Nanobody design against a Strongyloidea WH1 domain

The site on this WH1 domain-containing protein from Strongyloidea poses a problem of mixed chemistry. Its strands carry leucine and isoleucine side chains among polar ones, and the adjoining loops add a tryptophan and charges of both signs. A binder has to cover the nonpolar surface without stranding polar groups away from water. The binder here is a 116-residue nanobody (VHH).

Target sequence: MAAAAAEVMIYNENRKQWQAPAGCEGKISSIQVLHNAIRQTFRIIAIREQDGAWVLNCNIHHKLKYHTATPTFHQWRDEQRQVYGLNFSSEKEARDFVSAVGQAIDYLNHQFVHGGEYQVPNGEAFYVLSFL

Starting design: QVQLQESGGGLVQAGGSLRLSCVASGRTDILDYMVWFRQAPGKERKFVAAIINGVTLYAESVKGRFTISRDNAKNTVHLQMNSLKPEDTAVYYCHSRDVYSGRDYWGKGTQVTVSS

Predicted complex (target, then binder):
């Protein structure tokens, strides 16, 4: 499964500016949408390519507003109101990534509308899938 | 409780090969998010390779020589180390992170010594 390459950004509300997470200035991360089929959950994760560091780990919920601010810059706000940005290395990877996020949101909205009959087992096992 | 256990280290001559293994007890999903680090005496722990959701990443110093892979049948992640150099001498640690809790897991390490 391919992953998208992007620089991770965090919006600093107090300074009204984007900034990289600590140690990430100018660094590319491998970005994936992870699907846990048992928990029926999706997450956006970012792993810094240089050193494997976990940079980002965000839940995708059914009301997530994912914005494609430019062809190569996307942003969203998490449930704690922190704003994240992805500065993609290519427009194709950005389009493929937003398609994967959109599929996750569509899936979650279908599950939400049709009720909670899908219970994630109380356990740590899950299937990890990349939509990209 | 989840524990990570490394094996496969040892003494090898330069140009040789070793295969490291990391086994997780208690949970099969912990191996979906595995990173190898190494630490030479007196030095900081350094990234070697990662396998995350089937996507592999390598430190520049090991690209083309090391291969990380997962054996789902044995709940094991392997690090195949070829064309070993004295600079590869270190204690090798496997590391994982639980995506949902954020909890980190570390093995106790396995020594790799490459003699010239």

Residues are numbered sequentially along each chain, not by an antibody numbering scheme. All structures and outcomes here come from computational prediction, not from experiment.

Candidate 1. I52L, in CDR2, gives a better predicted binder than the starting design. The binder's Ile52 makes a backbone hydrogen bond to the target's Gln32 and rests against its Ile47. Leucine keeps that bond and packs against the target's Gln32, Leu34 and Ile45. It branches one carbon farther from the backbone, which probably helps it spread over this largely nonpolar patch. The change is carried forward.

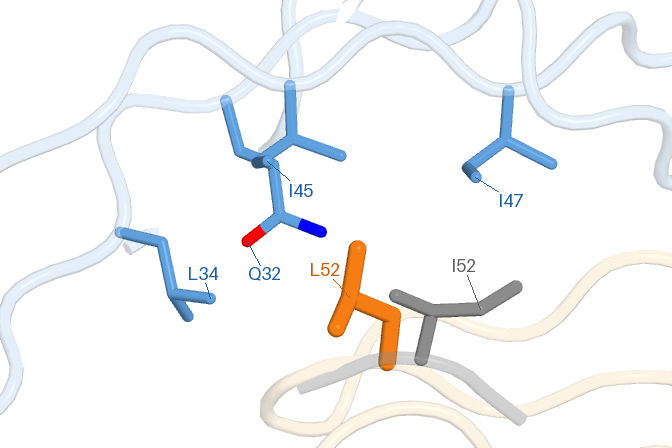
I52L beside the target's Gln32, Leu34, Ile45 and Ile47, with the old side chain gray, the new one orange and target residues blue. Only one of the repeated predictions is pictured each time, with dashes for its possible hydrogen bonds; the discussion ignores those that don't recur across predictions.

Candidate 2. With G54R in CDR2, the design scores far below the best design so far. The binder's Gly54 has no lasting contact with the target, and arginine only grazes the target's Gln32. The contacts do not explain so large a drop, though the loop may need glycine's small size or backbone freedom.

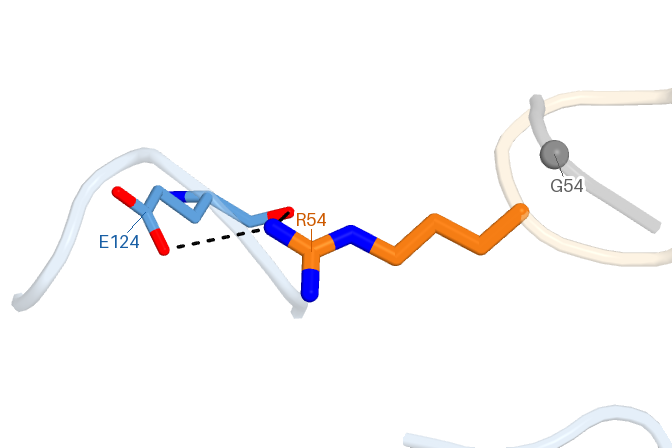
G54R, shown with the target's Glu124.

Candidate 3. R27E, in CDR1, is predicted to be helpful. The binder's Arg27 lies near the target's Arg39, putting two positive charges together. Glutamate makes no persistent contact, so the gain probably comes from relieving repulsion rather than from forming a salt bridge. The best design so far now carries I52L and R27E.

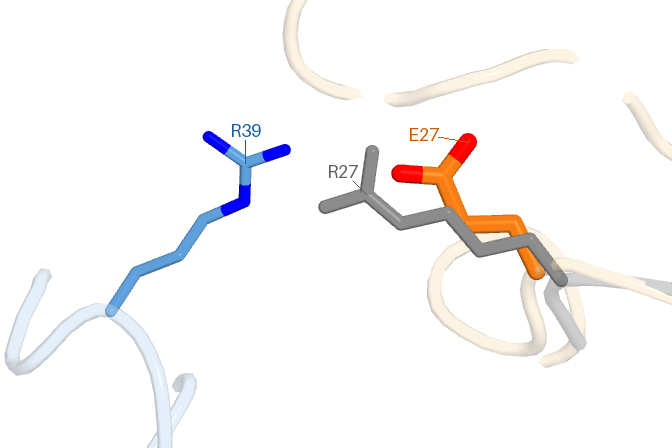
R27E, shown with the target's Arg39.

Candidate 4. N53V, in CDR2, is expected to make a much weaker binder. The binder's Asn53 lies against the target's Met1 and Leu34 and hydrogen-bonds to its Gln32. With valine, the complex cannot be modelled reliably. Valine has no polar side-chain group, so losing the bond to Gln32 is a plausible cause.

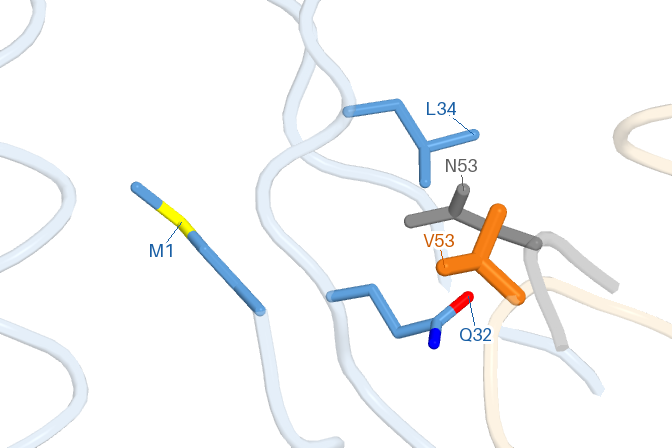
N53V with the target's Met1, Gln32 and Leu34.

Candidate 5. The CDR1 change D32A is predicted to be very harmful. The binder's Asp32 sits against the target's Leu34, whereas alanine only brushes its Leu34, Ile45 and Ser130, and the nanobody shifts position. The binder's Asp29 gains contacts with the target's Asn36 and Ile38, and its Arg70 reaches the target's Leu132. However, the binder's Tyr33, Val55 and Tyr100 lose contacts with the target's Gly52, Gln32 and Arg43, respectively. Aspartate may therefore help hold the whole arrangement in place.

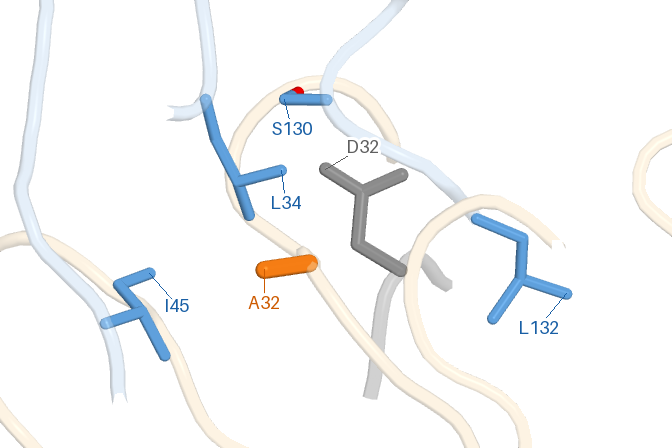
D32A with the target's Leu34, Ile45, Ser130 and Leu132.

Candidate 6. L52H, in CDR2, yields a far poorer predicted binder. In the best design so far, the binder's Leu52 covers the target's Leu34, Ile45 and Ile47 while its backbone bonds to the target's Gln32. The histidine variant has no dependable binding position. A flat, polar ring is probably a poor partner for these aliphatic side chains.

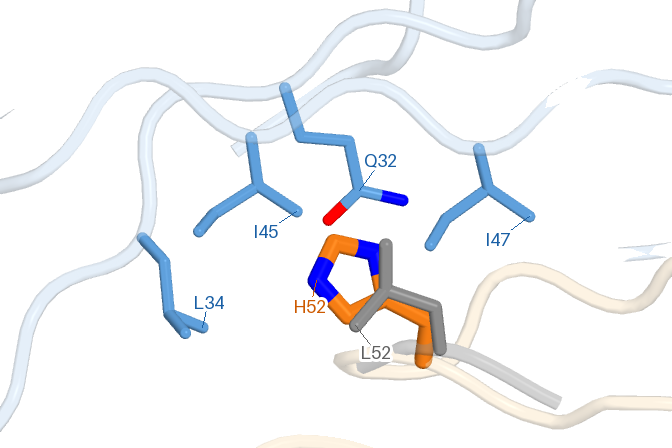
L52H with the target's Gln32, Leu34, Ile45 and Ile47.

Candidate 7. N53F, in CDR2, scores far below the best design so far. Where the binder's Asn53 bonds to the target's Gln32 and touches its Met1 and Leu34, phenylalanine leaves the placement of the nanobody uncertain. The ring could in principle suit the two nonpolar neighbors, but like valine it cannot replace the amide's hydrogen bond.

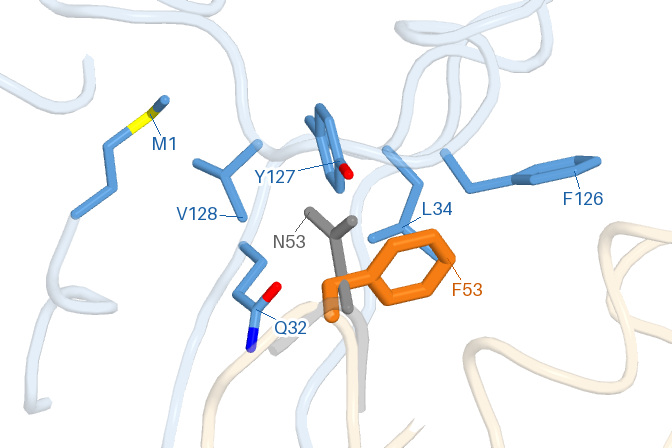
N53F with the target's Met1, Gln32, Leu34, Phe126, Tyr127 and Val128.

Candidate 8. The design with R97M in CDR3 is expected to be a much weaker binder. The binder's Arg97 lies against the target's Trp54, and no reliable complex emerges with methionine. Arginine's flat, charged end can interact favorably with an aromatic ring. Methionine offers a long, flexible chain but no charge, which may be the important difference.

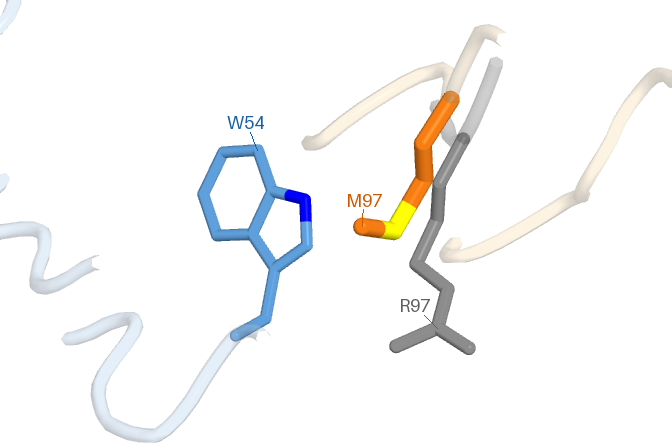
R97M with the target's Trp54.

Candidate 9. L52P, in CDR2, is predicted to do great harm. The binder's Leu52 supplies both a backbone bond to the target's Gln32 and packing on its Leu34, Ile45 and Ile47. With proline, the prediction settles on no clear arrangement. Proline is shorter, restricts the backbone and lacks an amide hydrogen, so it could disturb both the packing and the bond.

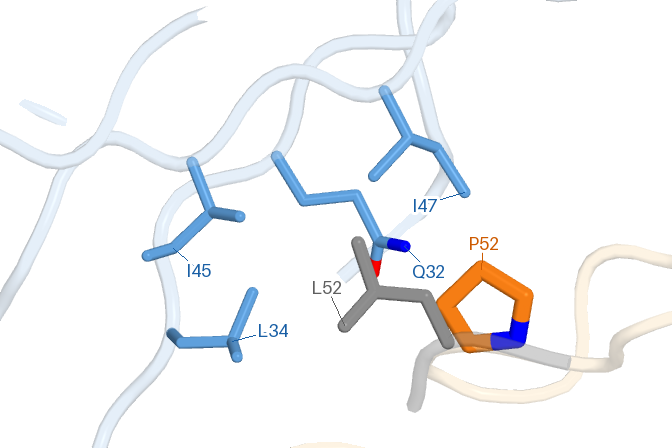
L52P laid onto the earlier design's pose, with the target's Gln32, Leu34, Ile45 and Ile47.

Candidate 10. Making the CDR2 change L57K produces a much poorer predicted binder. The binder's Leu57 rests on the target's Ile47 and Glu49, and the lysine variant cannot be placed with confidence. Although the acidic neighbor might seem to invite a positive charge, nonpolar cover for Ile47 may matter more.

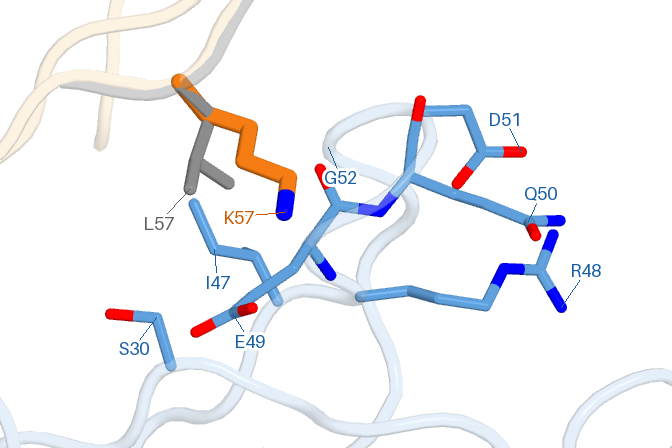
L57K laid onto the earlier design's pose, with the target's Ser30, Ile47, Arg48, Glu49, Gln50, Asp51 and Gly52.

Candidate 11. D29Y, in CDR1, scores below the best design so far. The binder's Asp29 forms a salt bridge with the target's Arg39, while tyrosine makes only glancing contact with its Asn36. The binder's Tyr100 also trades packing on the target's Thr41 for packing on Asn36. The lost charge pair is the likeliest cause, in keeping with the benefit of removing a positive charge near Arg39 in candidate 3.

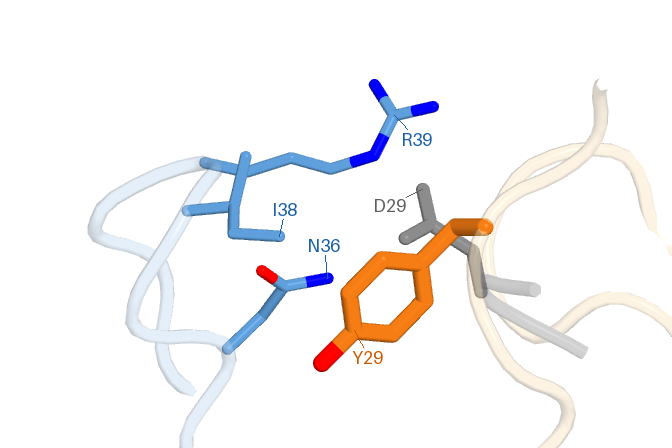
D29Y with the target's Asn36, Ile38 and Arg39.

Candidate 12. Y33F, in CDR1, is expected to give a weaker binder. The binder's Tyr33 lies on the target's Ile47 and hydrogen-bonds to the backbone of its Gly52. Phenylalanine keeps the Ile47 contact and adds the target's Trp54, but has no hydroxyl for the bond. Elsewhere, the binder's Asp29 gains a backbone hydrogen bond to the target's Asn36, and its Tyr100 loses packing on the target's Arg43. The new contacts apparently do not make up for the missing hydroxyl.

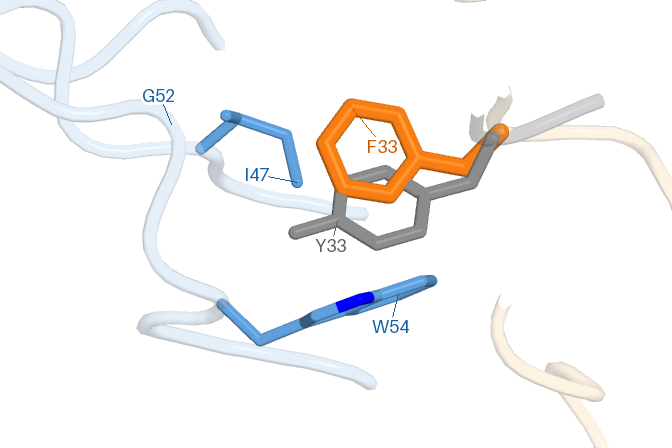
Y33F with the target's Ile47, Gly52 and Trp54.

Candidate 13. N53L, in CDR2, is a far poorer predicted binder. Leucine is close in shape to the binder's Asn53, which touches the target's Met1 and Leu34 and bonds to its Gln32, yet the variant has no trustworthy modelled complex. This suggests that the position depends on the polar amide and not on size alone.

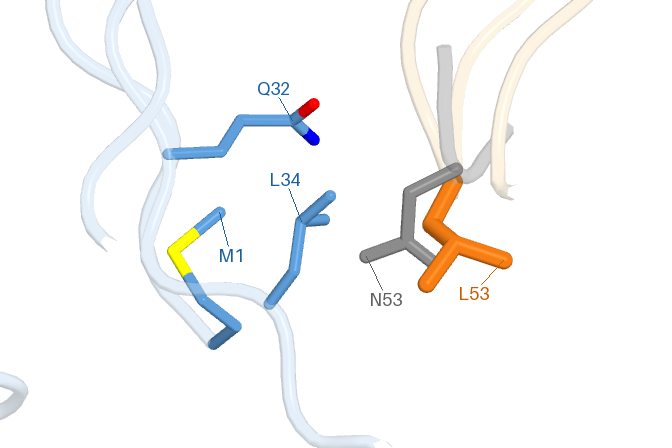
N53L with the target's Met1, Gln32 and Leu34.

Candidate 14. The CDR2 change A50E is predicted to be highly harmful. The binder's Ala50 just reaches the target's Gly52, and glutamate adds only a light touch on its Ile47. Meanwhile the binder's Tyr33 loses its bond to the target's Gly52, and its framework residue Phe47 comes away from the target's Gln50. A larger, charged side chain probably disrupts these neighbors without finding a partner of its own.

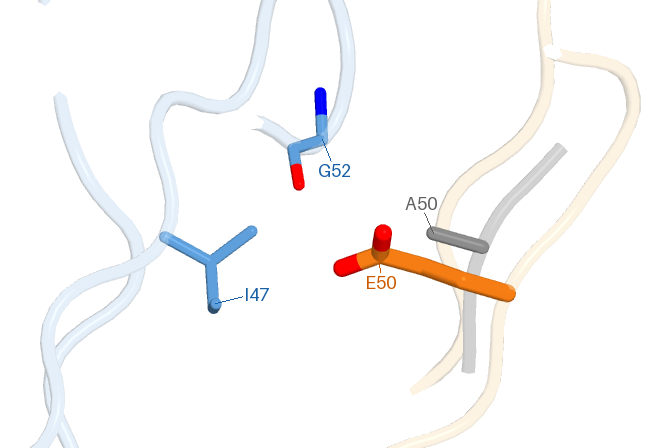
A50E with the target's Ile47 and Gly52.

Candidate 15. With L57R in CDR2, the nanobody is expected to be a far weaker binder. The binder's Leu57 packs on the target's Ile47 and Glu49. Arginine stays against Glu49, forms a salt bridge with it and hydrogen-bonds to the target's Ser30, but gives up Ile47. The binder's Tyr100 also loses packing on the target's Thr41. New polar bonds at a site open to water seem to be worth less than the nonpolar contact they replace.

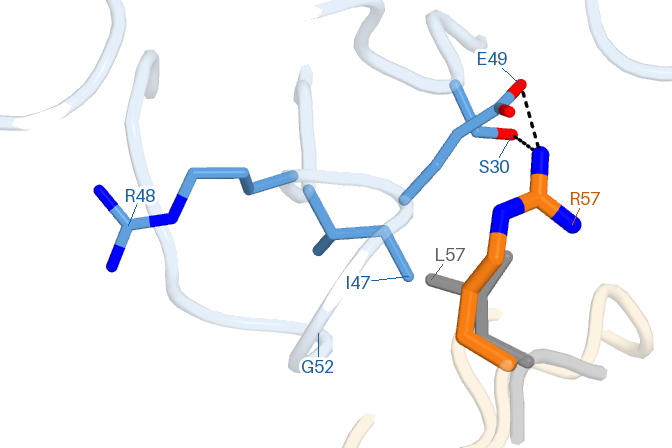
L57R with the target's Ser30, Ile47, Arg48, Glu49 and Gly52.

Candidate 16. L57E, in CDR2, scores far below the best design so far. Glutamate replaces the binder's leucine beside the target's Ile47 and Glu49, and the binding position becomes uncertain. Repulsion from Glu49 may contribute, but since lysine and arginine also fare badly, the loss of a nonpolar partner for Ile47 better explains all three results.

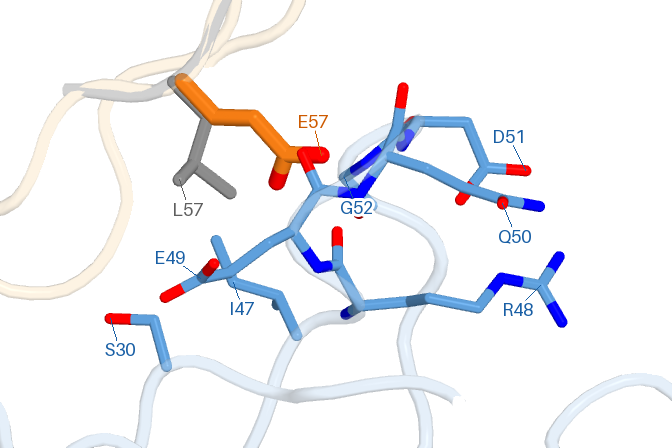
L57E laid onto the earlier design's pose, with the target's Ser30, Ile47, Arg48, Glu49, Gln50, Asp51 and Gly52.

Candidate 17. R97W, in CDR3, makes a much poorer predicted binder. The binder's Arg97 packs against the target's Trp54, and putting a second tryptophan there yields no convincing complex. Neither an aromatic ring nor methionine's flexible chain substitutes, which suggests that arginine's charge or particular shape is needed.

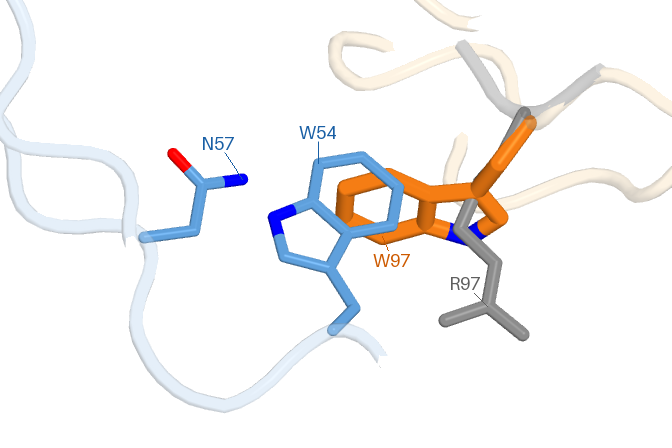
R97W laid onto the earlier design's pose, with the target's Trp54 and Asn57.

Candidate 18. N53D, in CDR2, is predicted to be very harmful. Like the binder's Asn53, aspartate packs on the target's Leu34, but it hydrogen-bonds to the backbone of the target's Met1 instead of to its Gln32. Aspartate has nearly the same shape as asparagine, but is charged and cannot donate a side-chain hydrogen bond. Together with the three nonpolar replacements, this points to the neutral amide and its bond to Gln32 as the likely requirement.

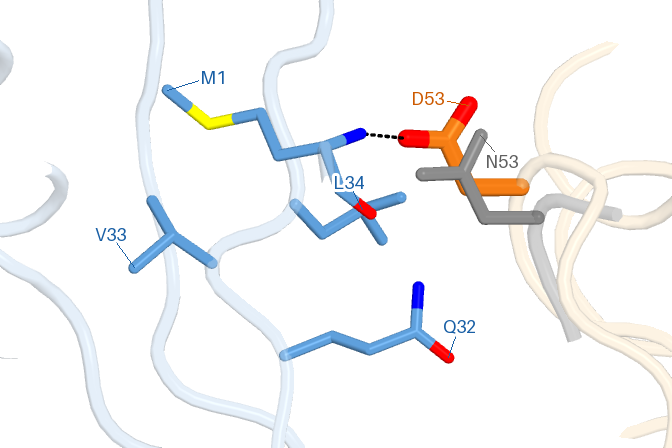
N53D with the target's Met1, Gln32, Val33 and Leu34.

The best design overall is candidate 3, which combines I52L and R27E. It scores far above the starting design, and its interface is predicted with moderate confidence.

Final design: QVQLQESGGGLVQAGGSLRLSCVASGETDILDYMVWFRQAPGKERKFVAAILNGVTLYAESVKGRFTISRDNAKNTVHLQMNSLKPEDTAVYYCHSRDVYSGRDYWGKGTQVTVSS

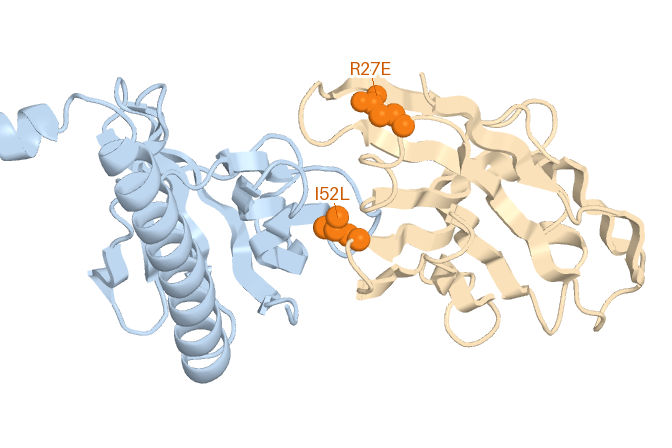
The whole final complex, with the target pale blue, the binder pale orange and the side chains that differ from the start as orange spheres.

The predictions favor aliphatic cover for the target's Leu34, Ile45 and Ile47, supplied by leucines at binder positions 52 and 57. Around this patch they favor specific polar groups on the binder: the amide of Asn53 for the target's Gln32, the hydroxyl of Tyr33 for the backbone of its Gly52, and Arg97 against its Trp54. Near the target's Arg39, they favor acidic residues at binder positions 27 and 29. The binder's Asp32 also appears to steady the arrangement.

The binder's Phe47 and Val55 add packing, and its Val99 and Tyr100 add both packing and hydrogen bonds, to the target's Asn57 and Thr41 respectively. These positions are not varied, so their preferences remain unknown.

The predictions argue against a charge at binder position 57, even one that forms a salt bridge, against histidine or proline at 52, and against nonpolar or acidic replacements at 53. They also disfavor a positive charge near the target's Arg39 and large, charged side chains in place of the binder's Ala50 and Gly54.